# Fitting a nanobody to a recombinase catalytic domain

A surface that mixes charged side chains, hydrophobic patches and exposed backbone sets a binder two tasks: cover the nonpolar groups, and supply partners for the polar groups that lose their water. Here that surface spans helix, strand and loop on a resolvase/invertase-type recombinase catalytic domain-containing protein from Actinomycetes.

Target sequence: MHQPRPPSRTAVVYLCTTVHTAPQPLVAACRAYADVRGWRVVDVQHDDTGQSDPTNPRERPALARAIETLRTTDASVLVTVSPEMISPLATELGQVTNRVVDAGGFIHTMGWASAQLLNRRSA

Starting nanobody (VHH): QVQLVESGGALVQPGGSLRLSCAASGFTVSSAVMRWYRQAPGKEREWVAGIGSISGSTSYEDSVKGRFTISRDDARNTVYLQMNSLKPEDTAVYYCAAVVPDPDNPYAGDIYWGQGTQVTVSS

All structures and shifts in binding described here come from computation, not experiment. Residues are numbered sequentially along each chain, without an antibody numbering scheme.

## 1. p.Ala108Phe

Binder Ala108 lies in CDR3 and has no assignable contacts, since the starting nanobody cannot be placed reliably on the target. With phenylalanine, the design ranks lower. Its placement is also uncertain, leaving no structural explanation, and the starting sequence stays.

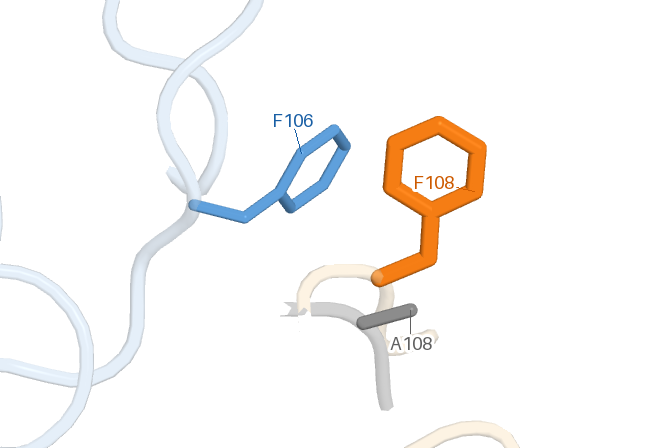
The p.Ala108Phe site with target Phe106, showing the old side chain in gray, the new in orange and the target in blue. Only one of the repeated predictions is pictured each time, with dashes for its possible hydrogen bonds; some don't hold up in repeat predictions, and the text doesn't count them.

## 2. p.Ser57Glu

Binder Ser57, in CDR2, likewise has no known partner. The glutamate design is predicted to bind more tightly and becomes the best design so far. The complex now has a credible arrangement, but Glu57 makes no persistent target contact, so the contacts do not explain the gain.

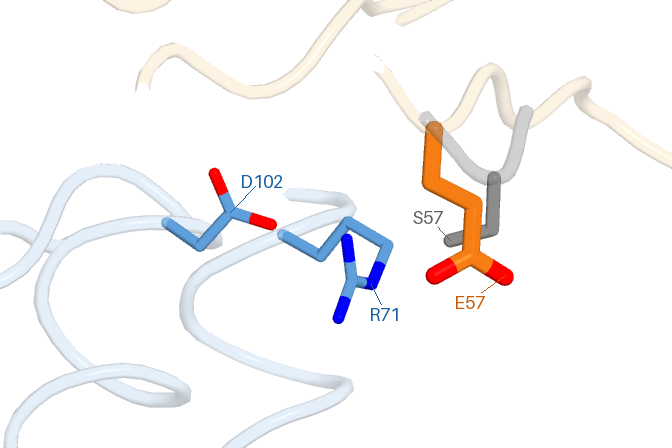
The p.Ser57Glu site with target Arg71 and Asp102.

## 3. p.Ile54Lys

In CDR2, binder Ile54 rests against target Asn98 and Val101, and its backbone hydrogen-bonds to target Asp102. Lysine leaves the ranking essentially unchanged and is not kept. The packing disappears while the bond survives, suggesting that the backbone matters more here than the side chain.

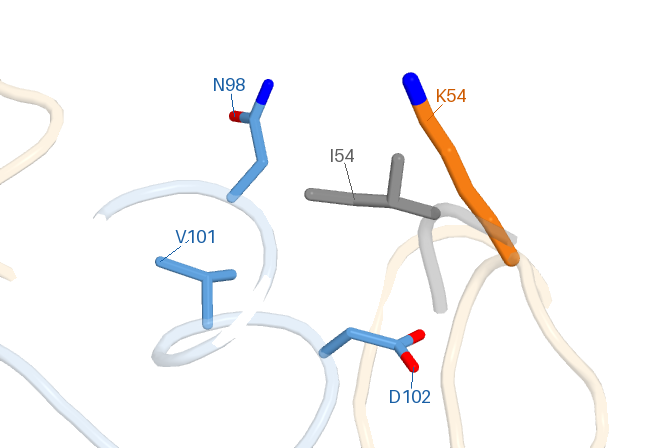
The p.Ile54Lys site with target Asn98, Val101 and Asp102.

## 4. p.Tyr107Arg

Binder Tyr107, in CDR3, only grazes target Thr97 and Phe106. By the model, the arginine design is far less likely to bind, and it is dropped. No dependable complex emerges. A positive charge may be unwelcome on this partly hydrophobic surface, which also carries target Arg9.

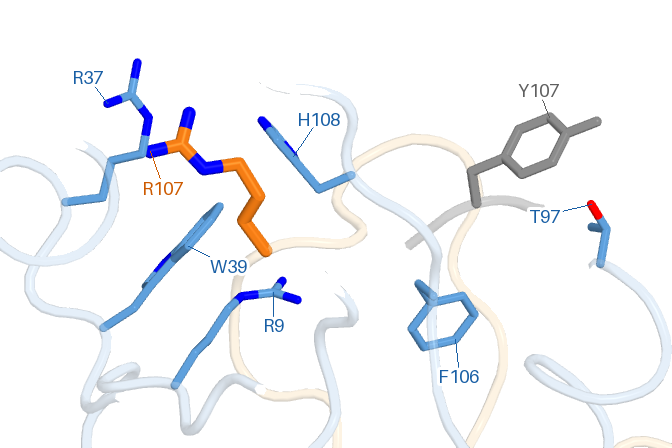
The p.Tyr107Arg variant overlaid on the earlier pose, with target residues including Arg9, Arg37, Thr97 and Phe106.

## 5. p.Ile54Pro/p.Gly109Arg

Binder Ile54 contacts target Asn98, Val101 and Asp102, while Gly109 in CDR3 brushes target Arg9 and Phe106. The double mutant ranks far lower and is discarded. It cannot be positioned with confidence. Proline removes a backbone NH and arginine adds bulk and charge near target Arg9, so either could be responsible.

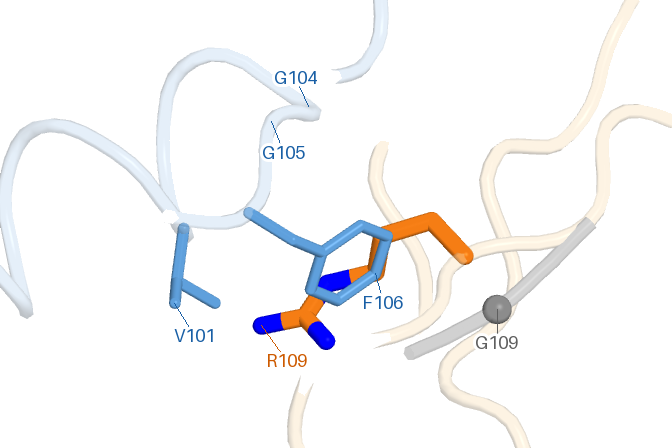
The p.Gly109Arg mutation overlaid on the earlier pose, with target Val101, Gly104, Gly105 and Phe106.

## 6. p.Gly52Ser

Binder Gly52, in CDR2, makes only glancing contact with target Asp102. The serine design is expected to be a stronger binder and is carried forward.

Ser52 lies against target Asp102 and hydrogen-bonds to its backbone. Binder Arg35 gains bonds to the backbone of target Ala75 and Gly104, and binder Trp47 meets target Thr73. Meanwhile, binder Tyr37 loses its bond to the Thr73 backbone, and binder Ile54 leaves target Asn98. The added hydroxyl plausibly anchors CDR2 and adjusts how the whole nanobody sits.

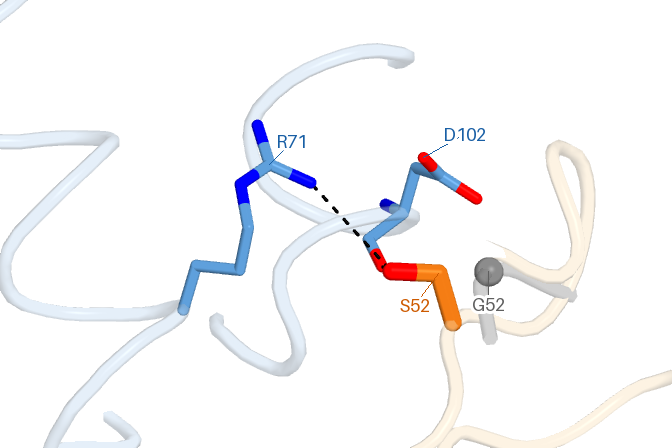
The p.Gly52Ser site with target Arg71 and Asp102.

## 7. p.Val99Met/p.Tyr107Leu

In CDR3, binder Val99 covers target Gly104 and Phe106, and binder Tyr107 now leans on target Ile107. Predicted binding weakens, so the pair is set aside. Both new residues keep those partners and Leu107 adds target Thr97, but binder Arg35 loses its bond to the Gly104 backbone. That loss may outweigh the extra packing.

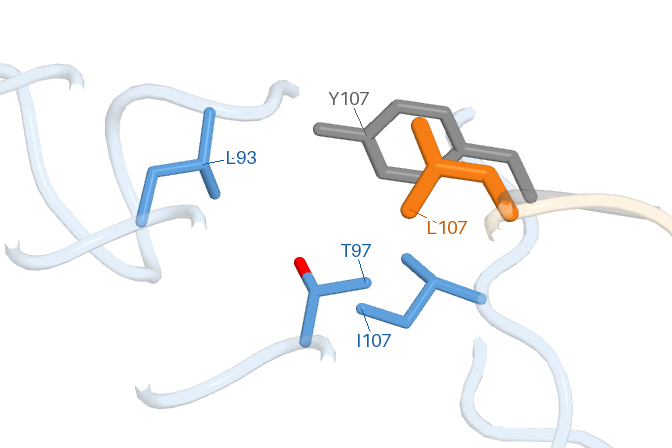
The p.Tyr107Leu site with target Leu93, Thr97 and Ile107.

## 8. p.Ile54Lys/p.Val99Met/p.Tyr107Leu

Binder Ile54 touches and bonds to target Asp102, while binder Val99 and Tyr107 cover target Gly104, Phe106 and Ile107. This design ranks below the best design so far, which stands. Lys54 retains only the backbone bond, Met99 only target Phe106, and Leu107 target Ile107. Binder Arg35 again loses its Gly104 bond, so a thinner interface is a likely cause.

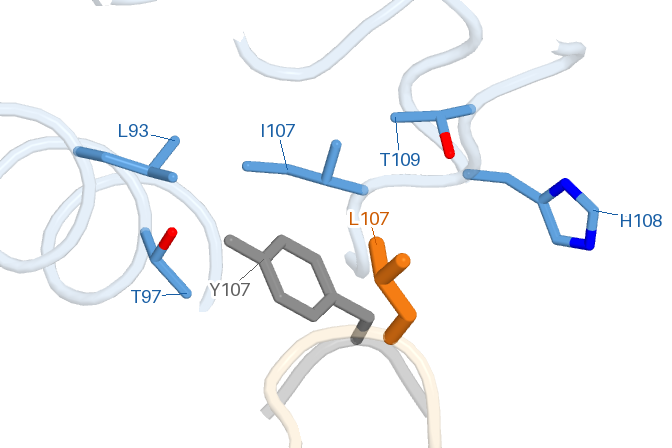
The p.Tyr107Leu site with target Leu93, Thr97, Ile107, His108 and Thr109.

## 9. p.Ile54Pro

Binder Ile54 sits against target Asp102 and bonds to it through the backbone. Proline alone is predicted to bind far more weakly and is rejected. No reliable placement remains. Isoleucine and lysine can both donate a backbone NH to the carboxylate, whereas proline cannot, and its ring may also distort CDR2.

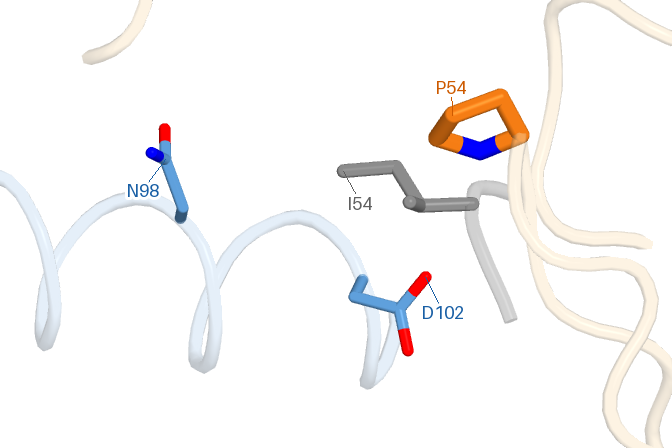
The p.Ile54Pro site with target Asn98 and Asp102.

## 10. p.Val29Phe/p.Tyr107Leu

Binder Val29, in CDR1, has no lasting target contact, and binder Tyr107 touches target Ile107. The model rates this design less likely to bind, and neither mutation is kept. Phe29 stays off the target, while Leu107 shifts to target Thr97. Binder Ser52 moves its bond from the backbone to the side chain of target Asp102, and binder Pro101 loses target Val101, hinting at a poorer overall fit.

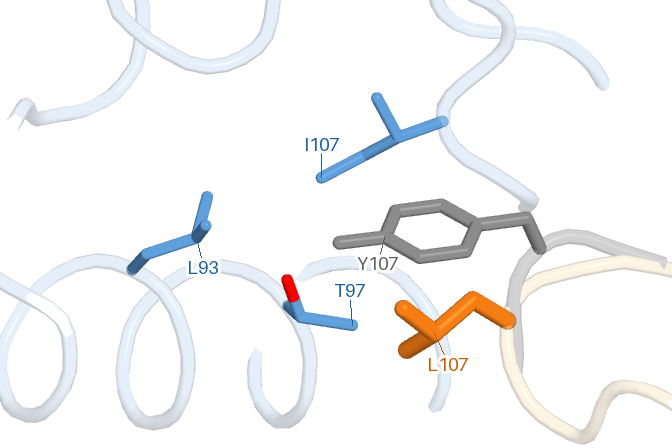
The p.Tyr107Leu site beside target Leu93, Thr97 and Ile107.

## 11. p.Tyr107Leu

Binder Tyr107, resting on target Ile107, now changes alone. A weaker binder is expected, so tyrosine stays. Leu107 keeps the same partner, and binder Ser52 gains a bond to the target Asp102 side chain. These contacts do not account for the decline.

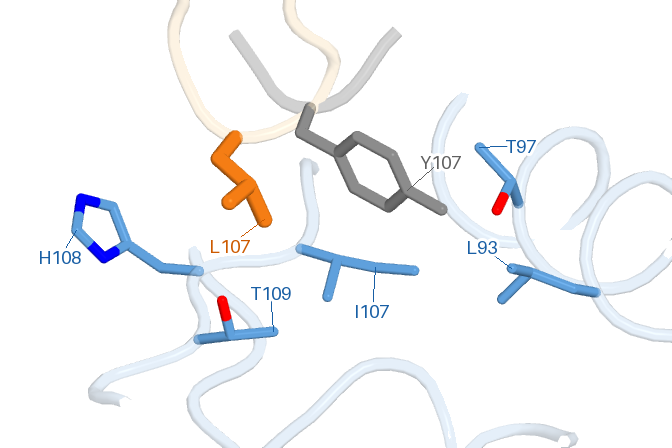
The p.Tyr107Leu site among target Leu93, Thr97, Ile107, His108 and Thr109.

## 12. p.Val33Ala/p.Val99Met/p.Tyr107Leu

Binder Val33, in CDR1, presses on target Asp102 and Gly104. Binder Val99 covers target Gly104 and Phe106, and binder Tyr107 meets target Ile107. The triple mutant ranks higher and becomes the best design so far.

Ala33 lightly skims target Val101 through Gly104, and Met99 keeps valine's partners. Leu107 contacts target Thr97 and Ile107. New backbone-to-backbone hydrogen bonds join binder Leu107 to target Ile107 and binder Ser53 to target Asp102. Only p.Val33Ala separates this from design 7, so alanine makes the difference in this background, probably by letting the backbones approach more closely.

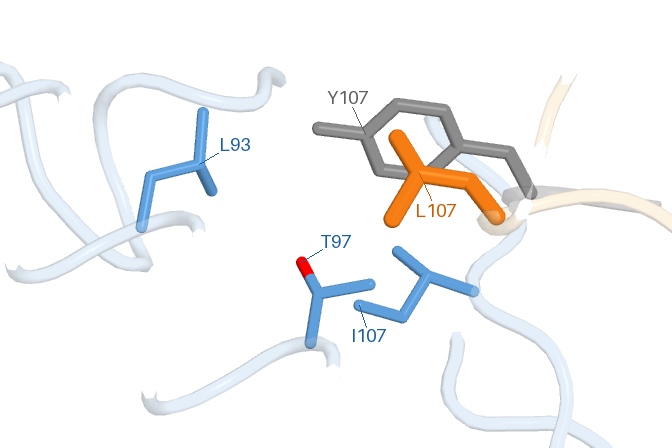
The p.Tyr107Leu site alongside target Leu93, Thr97 and Ile107.

## 13. p.Ser52Gly/p.Glu57Ser

Binder Ser52 bonds to the target Asp102 backbone, and binder Glu57 now forms a salt bridge with target Arg71. Restoring both starting residues leaves predicted binding about level, and Ser52 and Glu57 are retained.

Gly52 and Ser57 scarcely reach those partners. Binder Ser53 loses its bond to the Asp102 backbone, binder Thr58 its bond to Arg71, and binder Ser59 its packing with target Thr72. The contacts do not explain this tolerance, though the rest of the interface may now compensate.

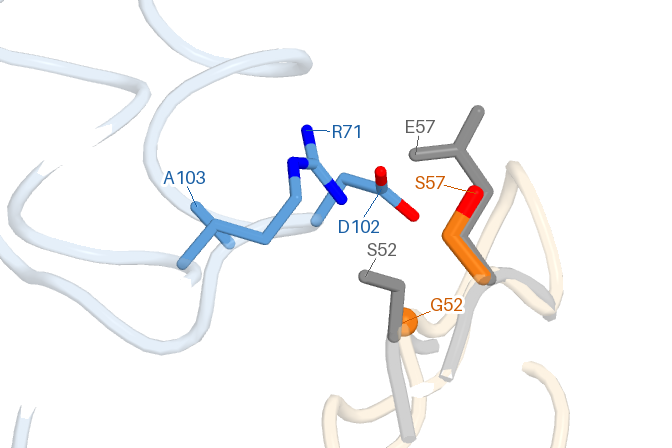
The p.Ser52Gly/p.Glu57Ser sites with target Arg71, Asp102 and Ala103.

## 14. p.Asp104Glu

Binder Asp104, in CDR3, has no consistent target partner. The design ranks about the same and is not adopted. Glu104 also stays clear, although binder Leu107 loses target Thr97. Exchanging two acids away from the interface presumably matters little.

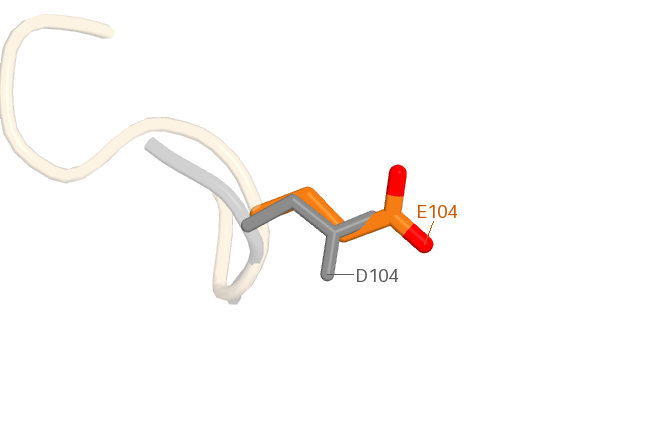
The p.Asp104Glu site, with no target residue near enough to draw.

## 15. p.Val29Phe/p.Ile54Lys

Binder Val29 lacks a steady partner, and binder Ile54 offers only its backbone bond to target Asp102. Together the mutations give tighter predicted binding, and both are kept.

Phe29 remains off the target and Lys54 preserves the bond. Binder Glu57 gains packing against target Arg71, while binder Thr58 loses its bond to that residue. Lysine may complement the acidic Asp102, or phenylalanine may steady CDR1, but neither is tested alone in this background.

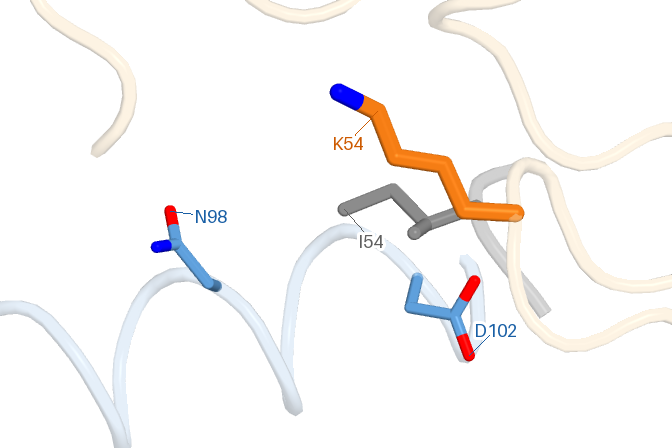
The p.Ile54Lys site with target Asn98 and Asp102.

## 16. p.Ser53His

Binder Ser53, in CDR2, hydrogen-bonds to target Asp102 through both backbone and hydroxyl. With histidine the design is predicted to bind more weakly, so serine remains. His53 lies against target Val101 and Asp102 and keeps a backbone bond to the carboxylate, but the side-chain and backbone-to-backbone bonds vanish. The ring seems too bulky for this close polar fit.

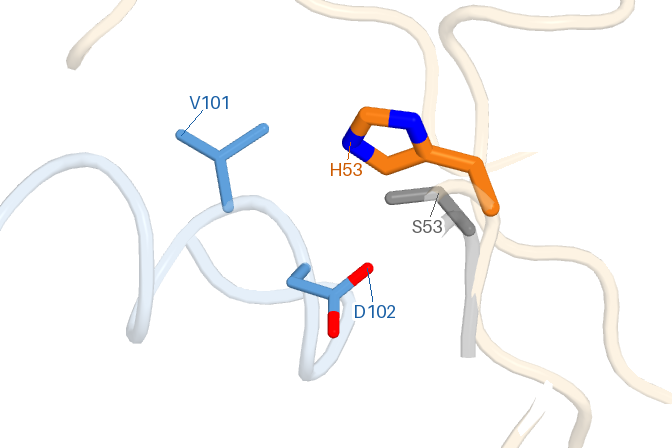
The p.Ser53His site with target Val101 and Asp102.

## What this target wants

Design 15 is the best overall, ranking far above the start with a confidently modelled interface. It carries p.Val29Phe/p.Val33Ala/p.Gly52Ser/p.Ile54Lys/p.Ser57Glu/p.Val99Met/p.Tyr107Leu.

Final sequence: QVQLVESGGALVQPGGSLRLSCAASGFTFSSAAMRWYRQAPGKEREWVAGISSKSGETSYEDSVKGRFTISRDDARNTVYLQMNSLKPEDTAVYYCAAMVPDPDNPLAGDIYWGQGTQVTVSS

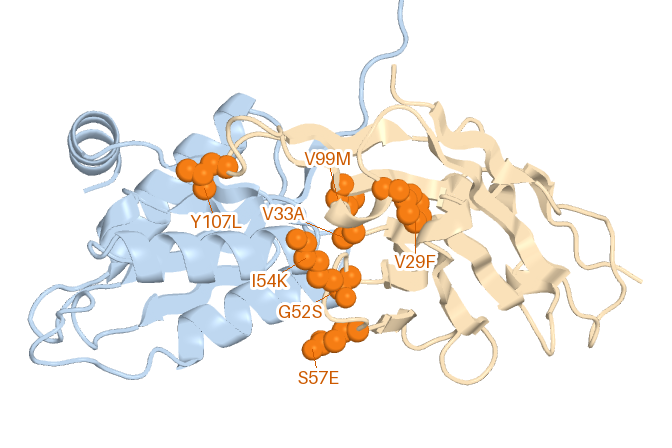
The final complex, with the target pale blue, the binder pale orange and side chains that differ from the start as orange spheres.

The predictions favor a CDR2 that surrounds target Asp102 with hydrogen-bond donors: small hydroxyl side chains at binder positions 53 and 55, and a free backbone NH at 54. Binder Ser52 and Glu57 each help when introduced, though they later appear dispensable as a pair. Nearby, binder Arg35 bonds to the backbone of target Leu70, Ala75 and Ala103, while framework aromatics Tyr37 and Trp47 cover the target's Thr72 to Asp74 stretch.

In CDR3, the modelled packing is nonpolar: binder Met99, Pro101, Pro106 and Leu107 meet target Gly104, Val101, Thr97 and Ile107, respectively. Binder Asp110 pairs with target Arg9, and framework Trp113 rests on target Pro7. Met99 and Leu107 are favored only alongside a small alanine at binder position 33.

The predictions argue against proline at binder position 54, arginine at 107, a bulky histidine at 53, and leucine at 107 while valine still occupies 33.